# Mutating a nanobody against antibiotic biosynthesis monooxygenase

The target was antibiotic biosynthesis monooxygenase from Paracoccaceae, possibly a single domain of the protein.

Target sequence: MYKFIITIELEPGTRDQILARAPAAQAAARAEPGCLAYDFFTCTDDPDRLVFVEAWASKAAHEAHLEQEHTKAWIAFHEPKHRSFLFETINACA

Starting nanobody, numbered sequentially along the chain: QVQLVESGGGLVQAGDSLTLSCAASGRTSSIYSMGWFRQHPGKEREFVASIRVSNGITYYADSVKGRFTISRDDVKNMVYLQMNSLKPEDTAVYYCAAKLARRGVGTFEYNTYWGQGTQVTVSS

The predicted pose of the binder on its target:
Amino acid sequence: MYKFIITIELEPGTRDQILARAPAAQAAARAEPGCLAYDFFTCTDDPDRLVFVEAWASKAAHEAHLEQEHTKAWIAFHEPKHRSFLFETINACA
Amino acid sequence: QVQLVESGGGLVQAGDSLTLSCAASGRTSSIYSMGWFRQHPGKEREFVASIRVSNGITYYADSVKGRFTISRDDVKNMVYLQMNSLKPEDTAVYYCAAKLARRGVGTFEYNTYWGQGTQVTVSS
């Protein structure tokens, strides 16, 4: 399993544009082989913070996702709106 | 840190062309992407165009597609915005931006840094 969390601080005024497209981006990714979770979250008291949580059956499944045209278009749409971006892999502690 | 200096702004007439330049200095080896934003009076900055350093892939706002072209000179750490068929609604302060990246064990992050801006005014 390949699981990670992305924390994004947005440029002001860009949140609603992203939220309008997010359901379609989630639906397209969730239909891909190996997608186990593809969830976007908002912060209750910070309109400029978004959190993405993704889980894939393997790192290779995530790499294949990055090559999809819908994924490229989605990234091209939201990446310019980031003040900051932080990707962190999640591993279970046992 | 990176320092970004814009140049090439000015007053032009509708239909004219103008080229903006941005020079980057400092920690330029960490640059992940460079781009242009603009800010109309009383509004938030909006995205115009960007270029990914590693592969040269470009992105454009819908309002400028087909009229504006972004390009980069890798050797000089310069980014350019060629603006054609300018309209009065393109009037704004144009800001150069750079995303500087850092990778750690199981992490990847970037932050956006800004220049001070250059005024573009398009009269009708």
């Amino acid at each position: 399993m390949y699981k990670f969390i992305i924390t994004i601080e947005l440029e002001p005024g860009t949140r609603d544009q992203i939220l309008a497209r997010a359901p379609a981006a989630q639906a397209a990714a969730r239909a891909e082989p190996g997608c186990l979770a593809y969830d976007f979250f908002t912060c209750t008291d910070d309109p400029d913070r978004l959190v993405f949580v993704e889980a894939w059956a393997s790192k290779a499944a995530h790499e294949a996702h990055l090559e999809q045209e819908h994924t490229k278009a989605w990234i091209a749409f939201h990446e310019p709106k980031h003040r900051s971006f932080l990707f962190e892999t999640i591993n279970a502690c046992a | 840190q990176v320092q970004l200096v814009e140049s090439g702004g000015g007053l032009v007439q509708a239909g004219d062309s103008l080229t903006l330049s941005c020079a980057a200095s400092g920690r330029t080896s960490s640059i992940y992407s460079m781009g242009w934003f603009r800010q109309h009076p009383g509004k938030e900055r909006e995205f115009v165009a960007s270029i990914r350093v590693s592969n040269g892939i470009t992105y454009y706002a819908d309002s400028v597609k087909g009229r504006f072209t972004i390009s980069r000179d890798d050797v000089k750490n310069m980014v350019y915005l060629q603006m054609n068929s300018l309209k009065p609604e393109d009037t704004a302060v144009y800001y150069c931006a750079a995303k500087l990246a850092r990778r750690g064990v199981g992490t990847f992050e970037y932050n956006t840094y800004w220049g001070q801006g250059t005024q573009v005014t398009v009269s009708s």

All structures, and all verdicts on whether a mutation strengthened, weakened or maintained binding, came from computation rather than measurement.

## CDR3 and the target's strand

The first mutant changed the nanobody's R to I at position 52 in CDR2 and F to W at position 108 in CDR3. It ranked far lower than the starting design. R52 had formed a salt bridge with target E79, while F108 had rested against target F85 and F87 and shared a backbone hydrogen bond with F87. The mutant could not be placed reliably on the target. Isoleucine cannot replace the positive charge, a plausible cause, although the bulkier tryptophan may have contributed.

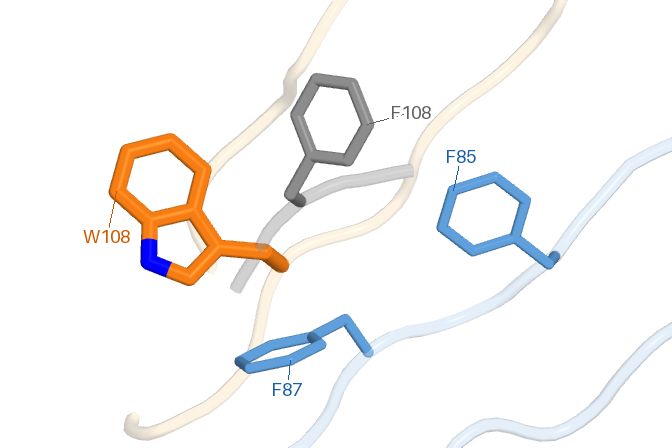
F to W at position 108 beside target F85 and F87, with the old side chain gray, the new one orange and target residues blue. Here and below, any dashes link polar atoms that lie close in one sampled model; the discussion ignores those that don't recur across predictions.

K to H at position 99 and G to W at position 106, both in CDR3, were predicted to impair binding severely. K99 had hydrogen-bonded to the backbone of target H82, and the backbone of G106 to target T89. No dependable complex emerged. Histidine may have lacked lysine's reach, or tryptophan may have hindered the close approach that glycine allowed.

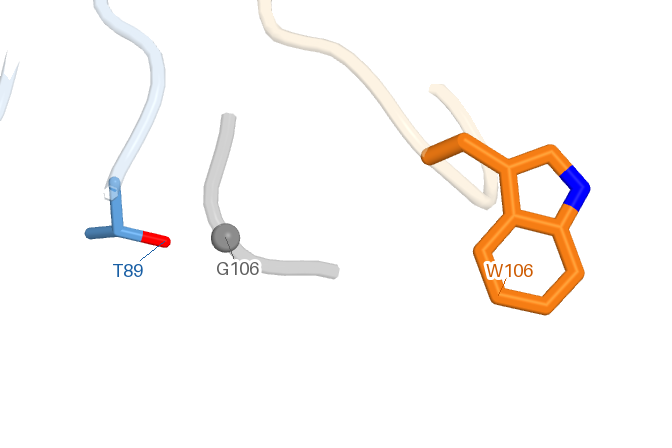
G to W at position 106 near target T89, with the mutant laid onto the earlier design's pose.

Combining S to L at position 29 in CDR1 with F to E at position 108 was predicted to improve binding. Neither residue at 29 touched the target consistently. E108 gave up the aromatic contacts but kept the backbone bond to target F87, suggesting that the ring was dispensable. Elsewhere, Y32 settled against target E79 and F85, and I57 against target L66. Meanwhile K99 and Y110 lost their hydrogen bonds to target H82, and E109 left target L86. The gain could not be assigned to either mutation, and both were carried forward in what became the current lead.

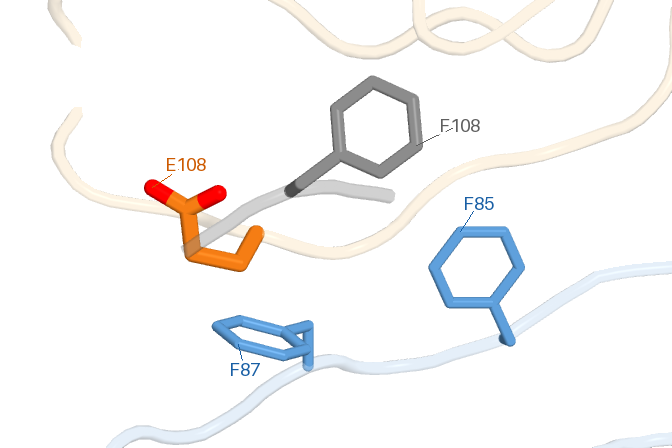
F to E at position 108, shown with target F85 and F87.

A mutant with K to R at position 99 and Y to M at position 110, in CDR3, ranked far lower than the current lead. K99 had bonded to the backbone of target E79 and lain against target H82 and F85. R99 bonded to the backbone of H82 instead, still touching F85. M110 preserved the tyrosine's backbone bond and side-chain contact with F85. However, the nanobody's T112 lost its backbone pairing with target R83, so the end of the paired segment may have loosened.

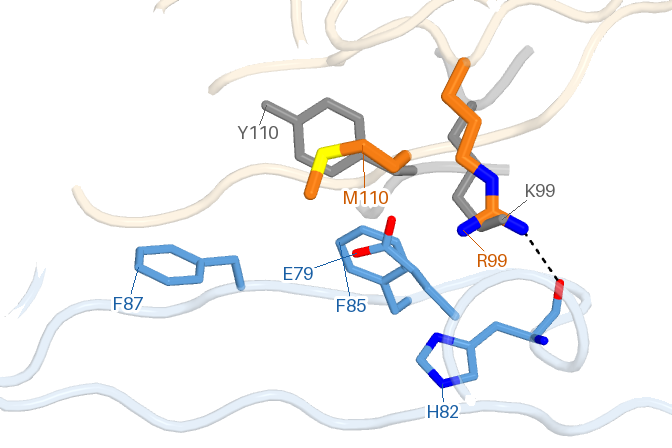
K to R at position 99 and Y to M at position 110 among target E79, H82, F85 and F87.

Pairing Y to M at position 110 with T to L at position 112, near the end of CDR3, was also predicted to impair binding greatly. Methionine again held on to target F85. T112 had hydrogen-bonded to the backbone of target H82 and R83, whereas leucine, which has no hydroxyl, only grazed them. K99 also lost its contact with H82. Weaker anchoring around this target loop was a possible explanation in this background.

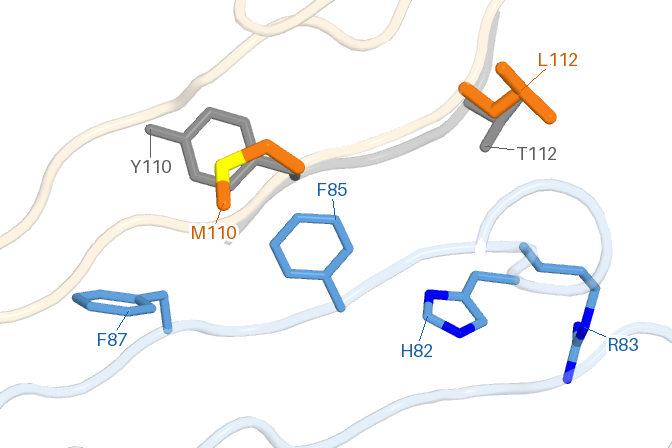
Y to M at position 110 and T to L at position 112, with target H82, R83, F85 and F87.

## The three loops around the target's helices and strand

Y to S at position 32 in CDR1, together with Y to H at position 110, ranked far lower. Y32 had hydrogen-bonded to target E79 and leaned on both E79 and F85, and Y110 had also touched F85. The mutant's placement was uncertain. With smaller, more polar residues at both positions, the target's phenylalanine probably lost much of its nonpolar cover.

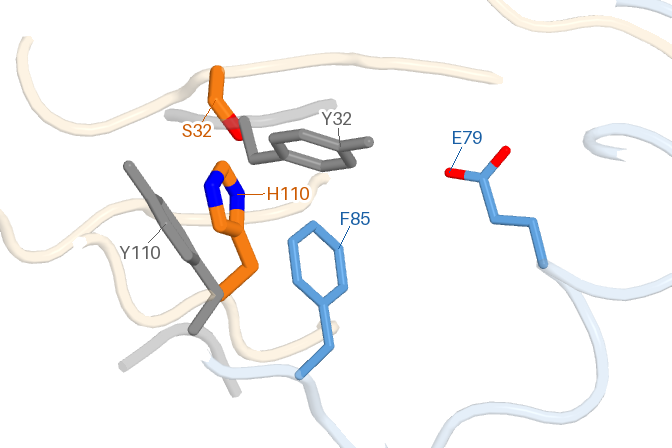
Y to H at position 110 and Y to S at position 32, with target E79 and F85.

A large drop in predicted binding followed I to Q at position 57 in CDR2 and N to Y at position 111 in CDR3. I57 had nestled against the target's helical residues L66, E67 and K72, while N111 had only brushed target R83 and S84. No trustworthy arrangement was found. Polar glutamine may have suited the helical patch poorly, or tyrosine may have been too large beside the strand.

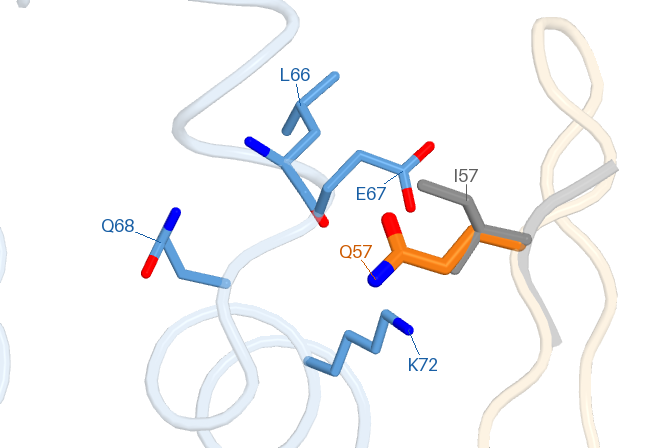
I to Q at position 57 near target L66, E67, Q68 and K72, with the mutant laid onto the earlier design's pose.

The next mutant carried Y to H at position 32 and N to W at position 111, and it ranked far lower. It too lacked a reliable bound structure. Histidine shortened the side chain that had reached target E79 and F85, while tryptophan added bulk where asparagine had scarcely met the target. This mutant alone could not distinguish the two effects.

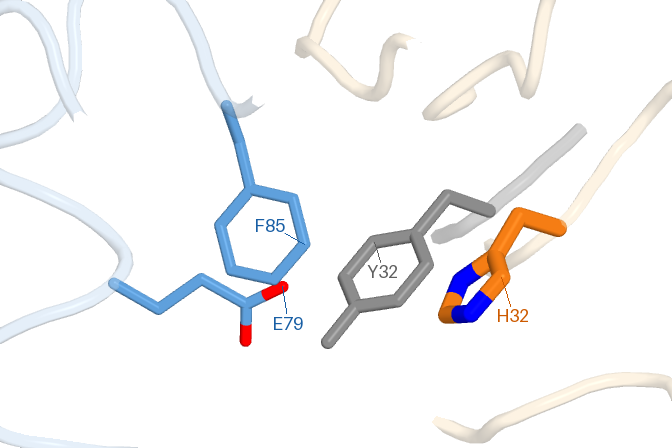
Y to H at position 32, shown with target E79 and F85.

Y to H at position 32 with N to A at position 111 ranked about level with the current lead and was not adopted. H32 stayed against target F85 but lost the contacts with E79, and K99 no longer rested on target H82. A111 was as peripheral as asparagine had been. Because this mutant differed from the previous one only at 111, tryptophan accounted for the gap between them, perhaps through crowding. A lightly contacting position need not have room for a large residue.

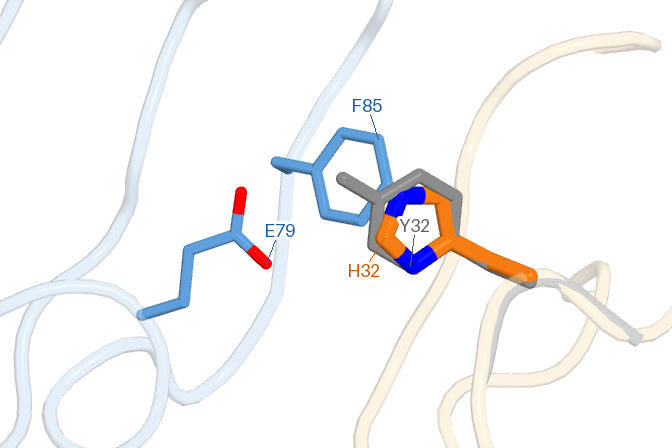
Y to H at position 32, in the mutant with A111, beside target E79 and F85.

Within CDR3, L to I at position 100 and Y to M at position 110 were predicted to improve binding. Position 100 made no lasting target contact before or after, and M110 kept the backbone bond and nonpolar contact with target F85. K99 exchanged its side-on contact with target H82 for a hydrogen bond to that residue's backbone. Since M110 had also appeared in mutants that ranked far lower, its effect seemed to depend on its neighbours. Branched I100 may have influenced the loop's shape. Both mutations entered the current lead.

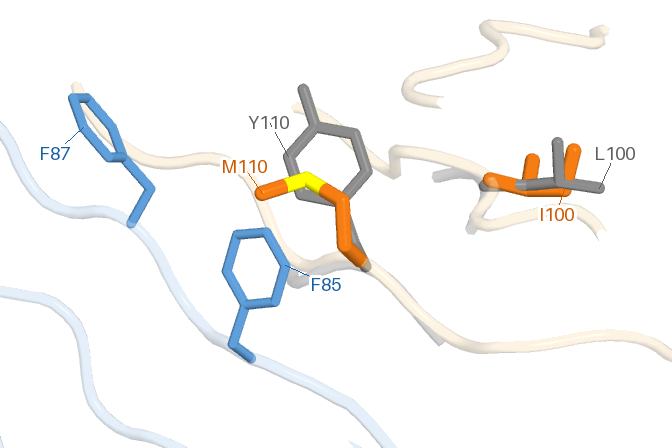
Y to M at position 110 and L to I at position 100, with target F85 and F87.

Y to G at position 32 and Y to F at position 59 in CDR2 were predicted to impair binding sharply. Y59 had lain along the target's helical residues K72, I75 and A76. The mutant had no well-defined position on the target. Glycine removed the whole side chain that had covered target F85, which seemed the more drastic change, but the loss of the hydroxyl at 59 was not tested separately.

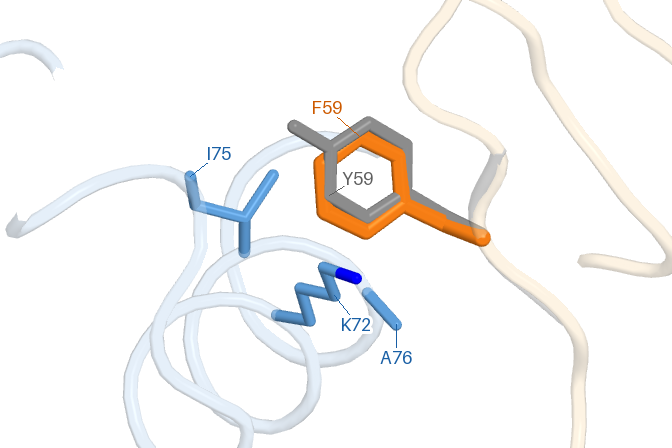
Y to F at position 59 near target K72, I75 and A76, with the mutant laid onto the earlier design's pose.

## The helix-to-strand junction and its flanks

K to R at position 99 with T to L at position 112 ranked higher. Lysine had bonded to the backbone of target H82. Arginine, whose guanidinium group can donate hydrogen bonds in several directions, reached the backbone of both E79 and H82 while still touching F85. L112 surrendered threonine's bonds to target R83, a loss that the arginine may have offset. Each mutation had earlier accompanied M110 in a mutant that ranked far lower, so their benefit apparently required each other, I100, or both. The pair was kept in the current lead.

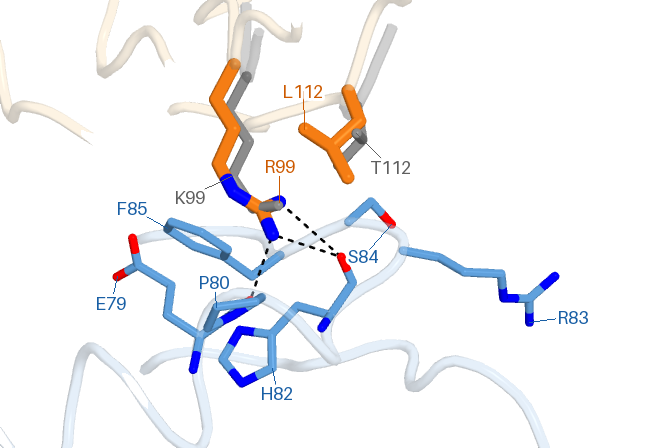
K to R at position 99 and T to L at position 112, with target E79, P80, H82, R83, S84 and F85.

Predicted binding was essentially unchanged by T to M at position 107 and M to L at position 110, both in CDR3. T107 had touched target E88, whereas M107 touched target L86. L110 reproduced methionine's backbone bond and contact with target F85, suggesting that either aliphatic side chain could serve. The current lead was retained.

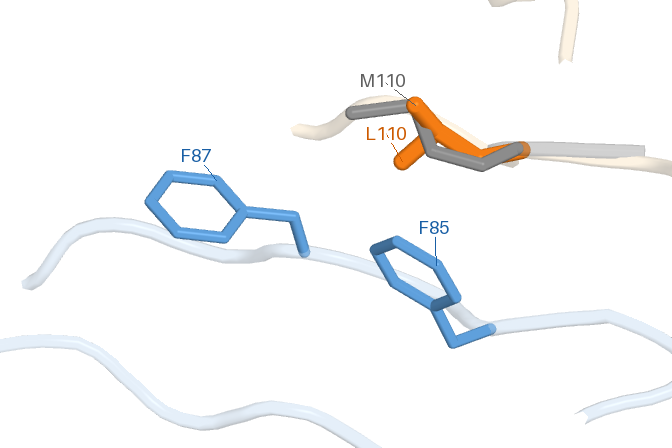
M to L at position 110, shown with target F85 and F87.

In CDR2, R to K at position 52 and Y to L at position 59 ranked far lower. Despite keeping the positive charge, K52 lost the salt bridge to target E79 and merely skimmed target L66. L59 still met target K72, I75 and A76. The broken bridge was the clearest change, suggesting that arginine's length and geometry mattered, although leucine may also have fitted the helix less well.

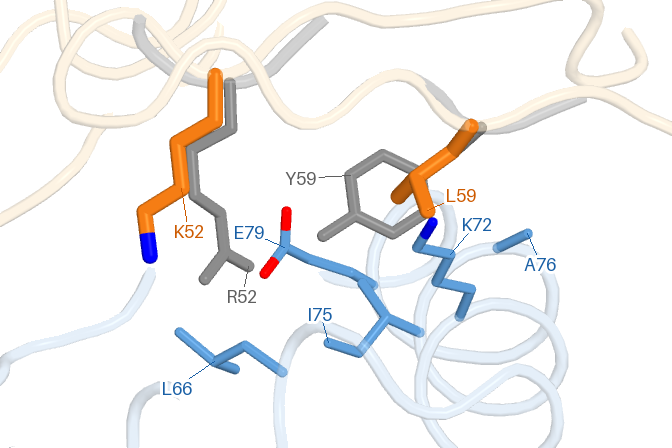
Y to L at position 59 and R to K at position 52, with target L66, K72, I75, A76 and E79.

R to P at position 99 and E to T at position 108 were predicted to impair binding heavily, and the complex could not be modelled with confidence. Proline cannot supply arginine's hydrogen bonds to the backbone of target E79 and H82, and it could also have distorted the base of CDR3. Threonine could in principle have kept the backbone bond from 108 to target F87, making proline the likelier cause.

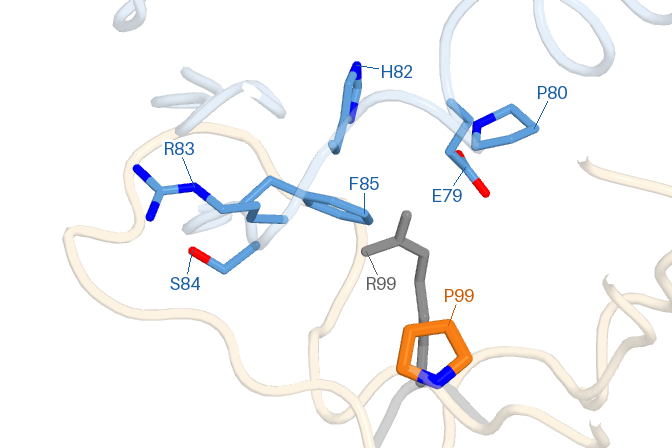
R to P at position 99 near target E79, P80 and H82 to F85, with the mutant laid onto the earlier design's pose.

The mutant with Y to N at position 32 and Y to I at position 59 ranked far lower. N32 lost the tyrosine's contact with target F85, and I59 touched target K72 and I75 but no longer A76. Other contacts also disappeared: F47 with target P80, R52 with target E79, and I57 with target K72. A new salt bridge from K65 to target E69 and a backbone bond from L112 to target R83 evidently did not compensate. The smaller side chains may have let the nanobody shift on the helices.

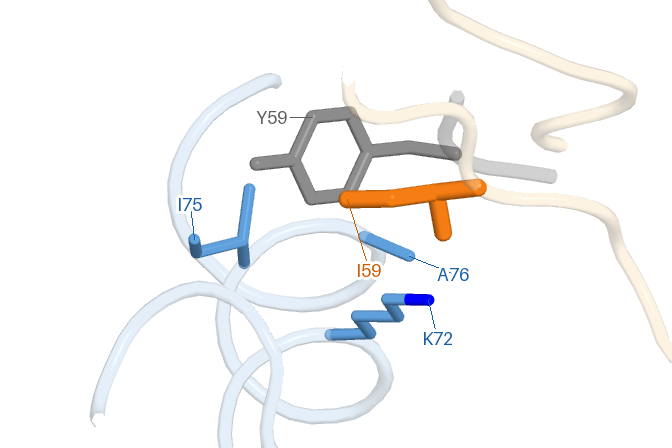
Y to I at position 59, shown with target K72, I75 and A76.

Y to L at position 59 with G to R at position 106 was predicted to impair binding markedly. L59 retained the contacts with target K72, I75 and A76. R106, like the glycine in the current lead, made only glancing contact with target F87, E88 and T89, and T107 gained a contact with target L86. These contacts did not explain the decline.

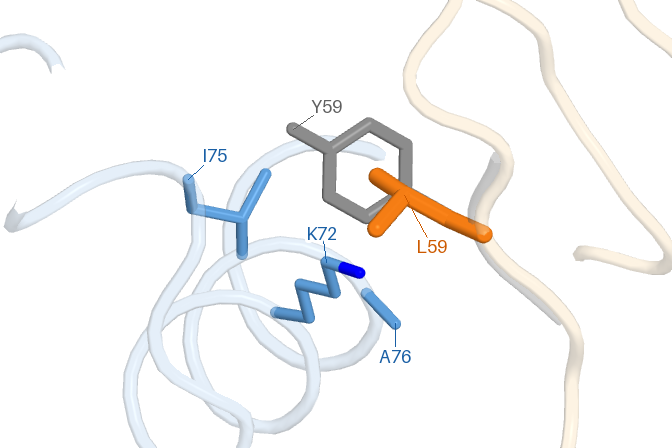
Y to L at position 59 against target K72, I75 and A76.

Y to R at position 32 and G to H at position 106 ranked far lower. R32 kept the contact with target F85 and added a salt bridge to target E79, while H106 remained at the fringe of the strand. An extra salt bridge therefore did not guarantee better predicted binding. R32 may have competed with R52 for E79, or the loop may have needed glycine's flexibility.

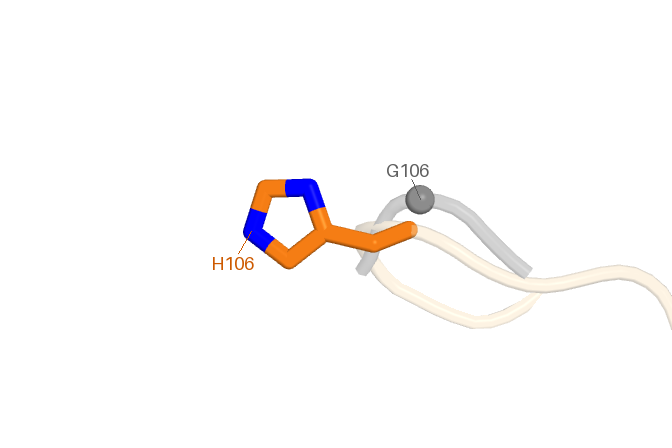
G to H at position 106, with no target residue close enough to be drawn.

E to W at position 108 and M to Y at position 110 were predicted to impair binding, though less severely. Both residues kept their backbone bonds, to target F87 and F85 respectively. Y110 touched F87 as well as F85, and T107 gained a contact with target L86. The added contacts offered no explanation for the lower rank, and neither mutation was kept.

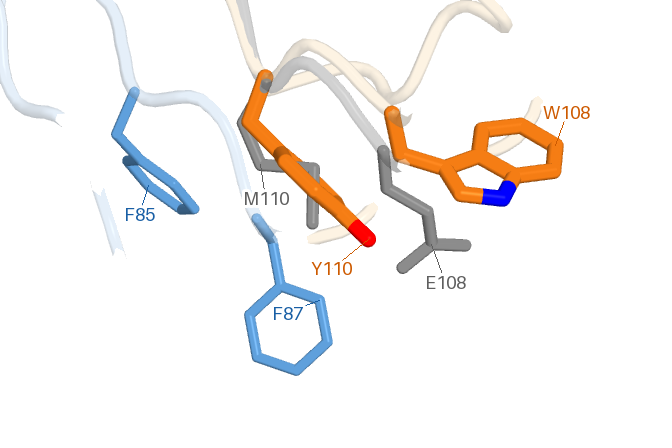
M to Y at position 110 and E to W at position 108, with target F85 and F87.

## What the target wants from a binder

The best design was the mutant that introduced R99 and L112, which also carried L29, I100, E108 and M110. It ranked far higher than the starting design, and its interface was modelled with confidence.

Final nanobody: QVQLVESGGGLVQAGDSLTLSCAASGRTLSIYSMGWFRQHPGKEREFVASIRVSNGITYYADSVKGRFTISRDDVKNMVYLQMNSLKPEDTAVYYCAARIARRGVGTEEMNLYWGQGTQVTVSS

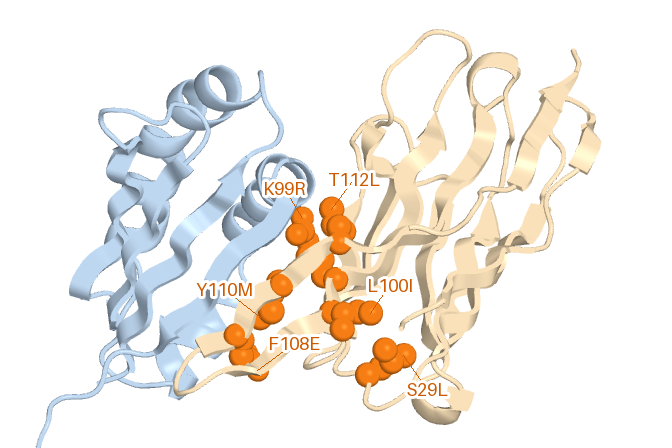
The whole final complex, with the target pale blue, the nanobody pale orange and side chains that differ from the start as orange spheres.

Along the target's strand, the predictions favored backbone pairing from nanobody positions 108 and 110 to F87 and F85. Glutamate served at 108, and methionine or leucine at 110, so neither position needed an aromatic ring. Target F85 was also covered by R99 and by a ring at 32, either tyrosine or, alongside A111, histidine.

On the target's helices, the predictions favored R52 for the salt bridge to E79, I57 against L66, E67 and K72, and Y59 against K72, I75 and A76. The nanobody's framework residues F37 and F47, never mutated, covered target P80. In the final background, R99 tied the helix to the following loop through the backbone of target E79 and H82.

The predictions disfavored tryptophan at 111 most directly. Mutants that replaced R52, I57, Y59 or G106, removed the ring at 32, or put histidine or proline at 99 also ranked far lower, though each carried a second mutation that may have shared the blame. Positions 99, 100, 110 and 112 were best judged as a group, because the same mutations ranked very differently in different combinations.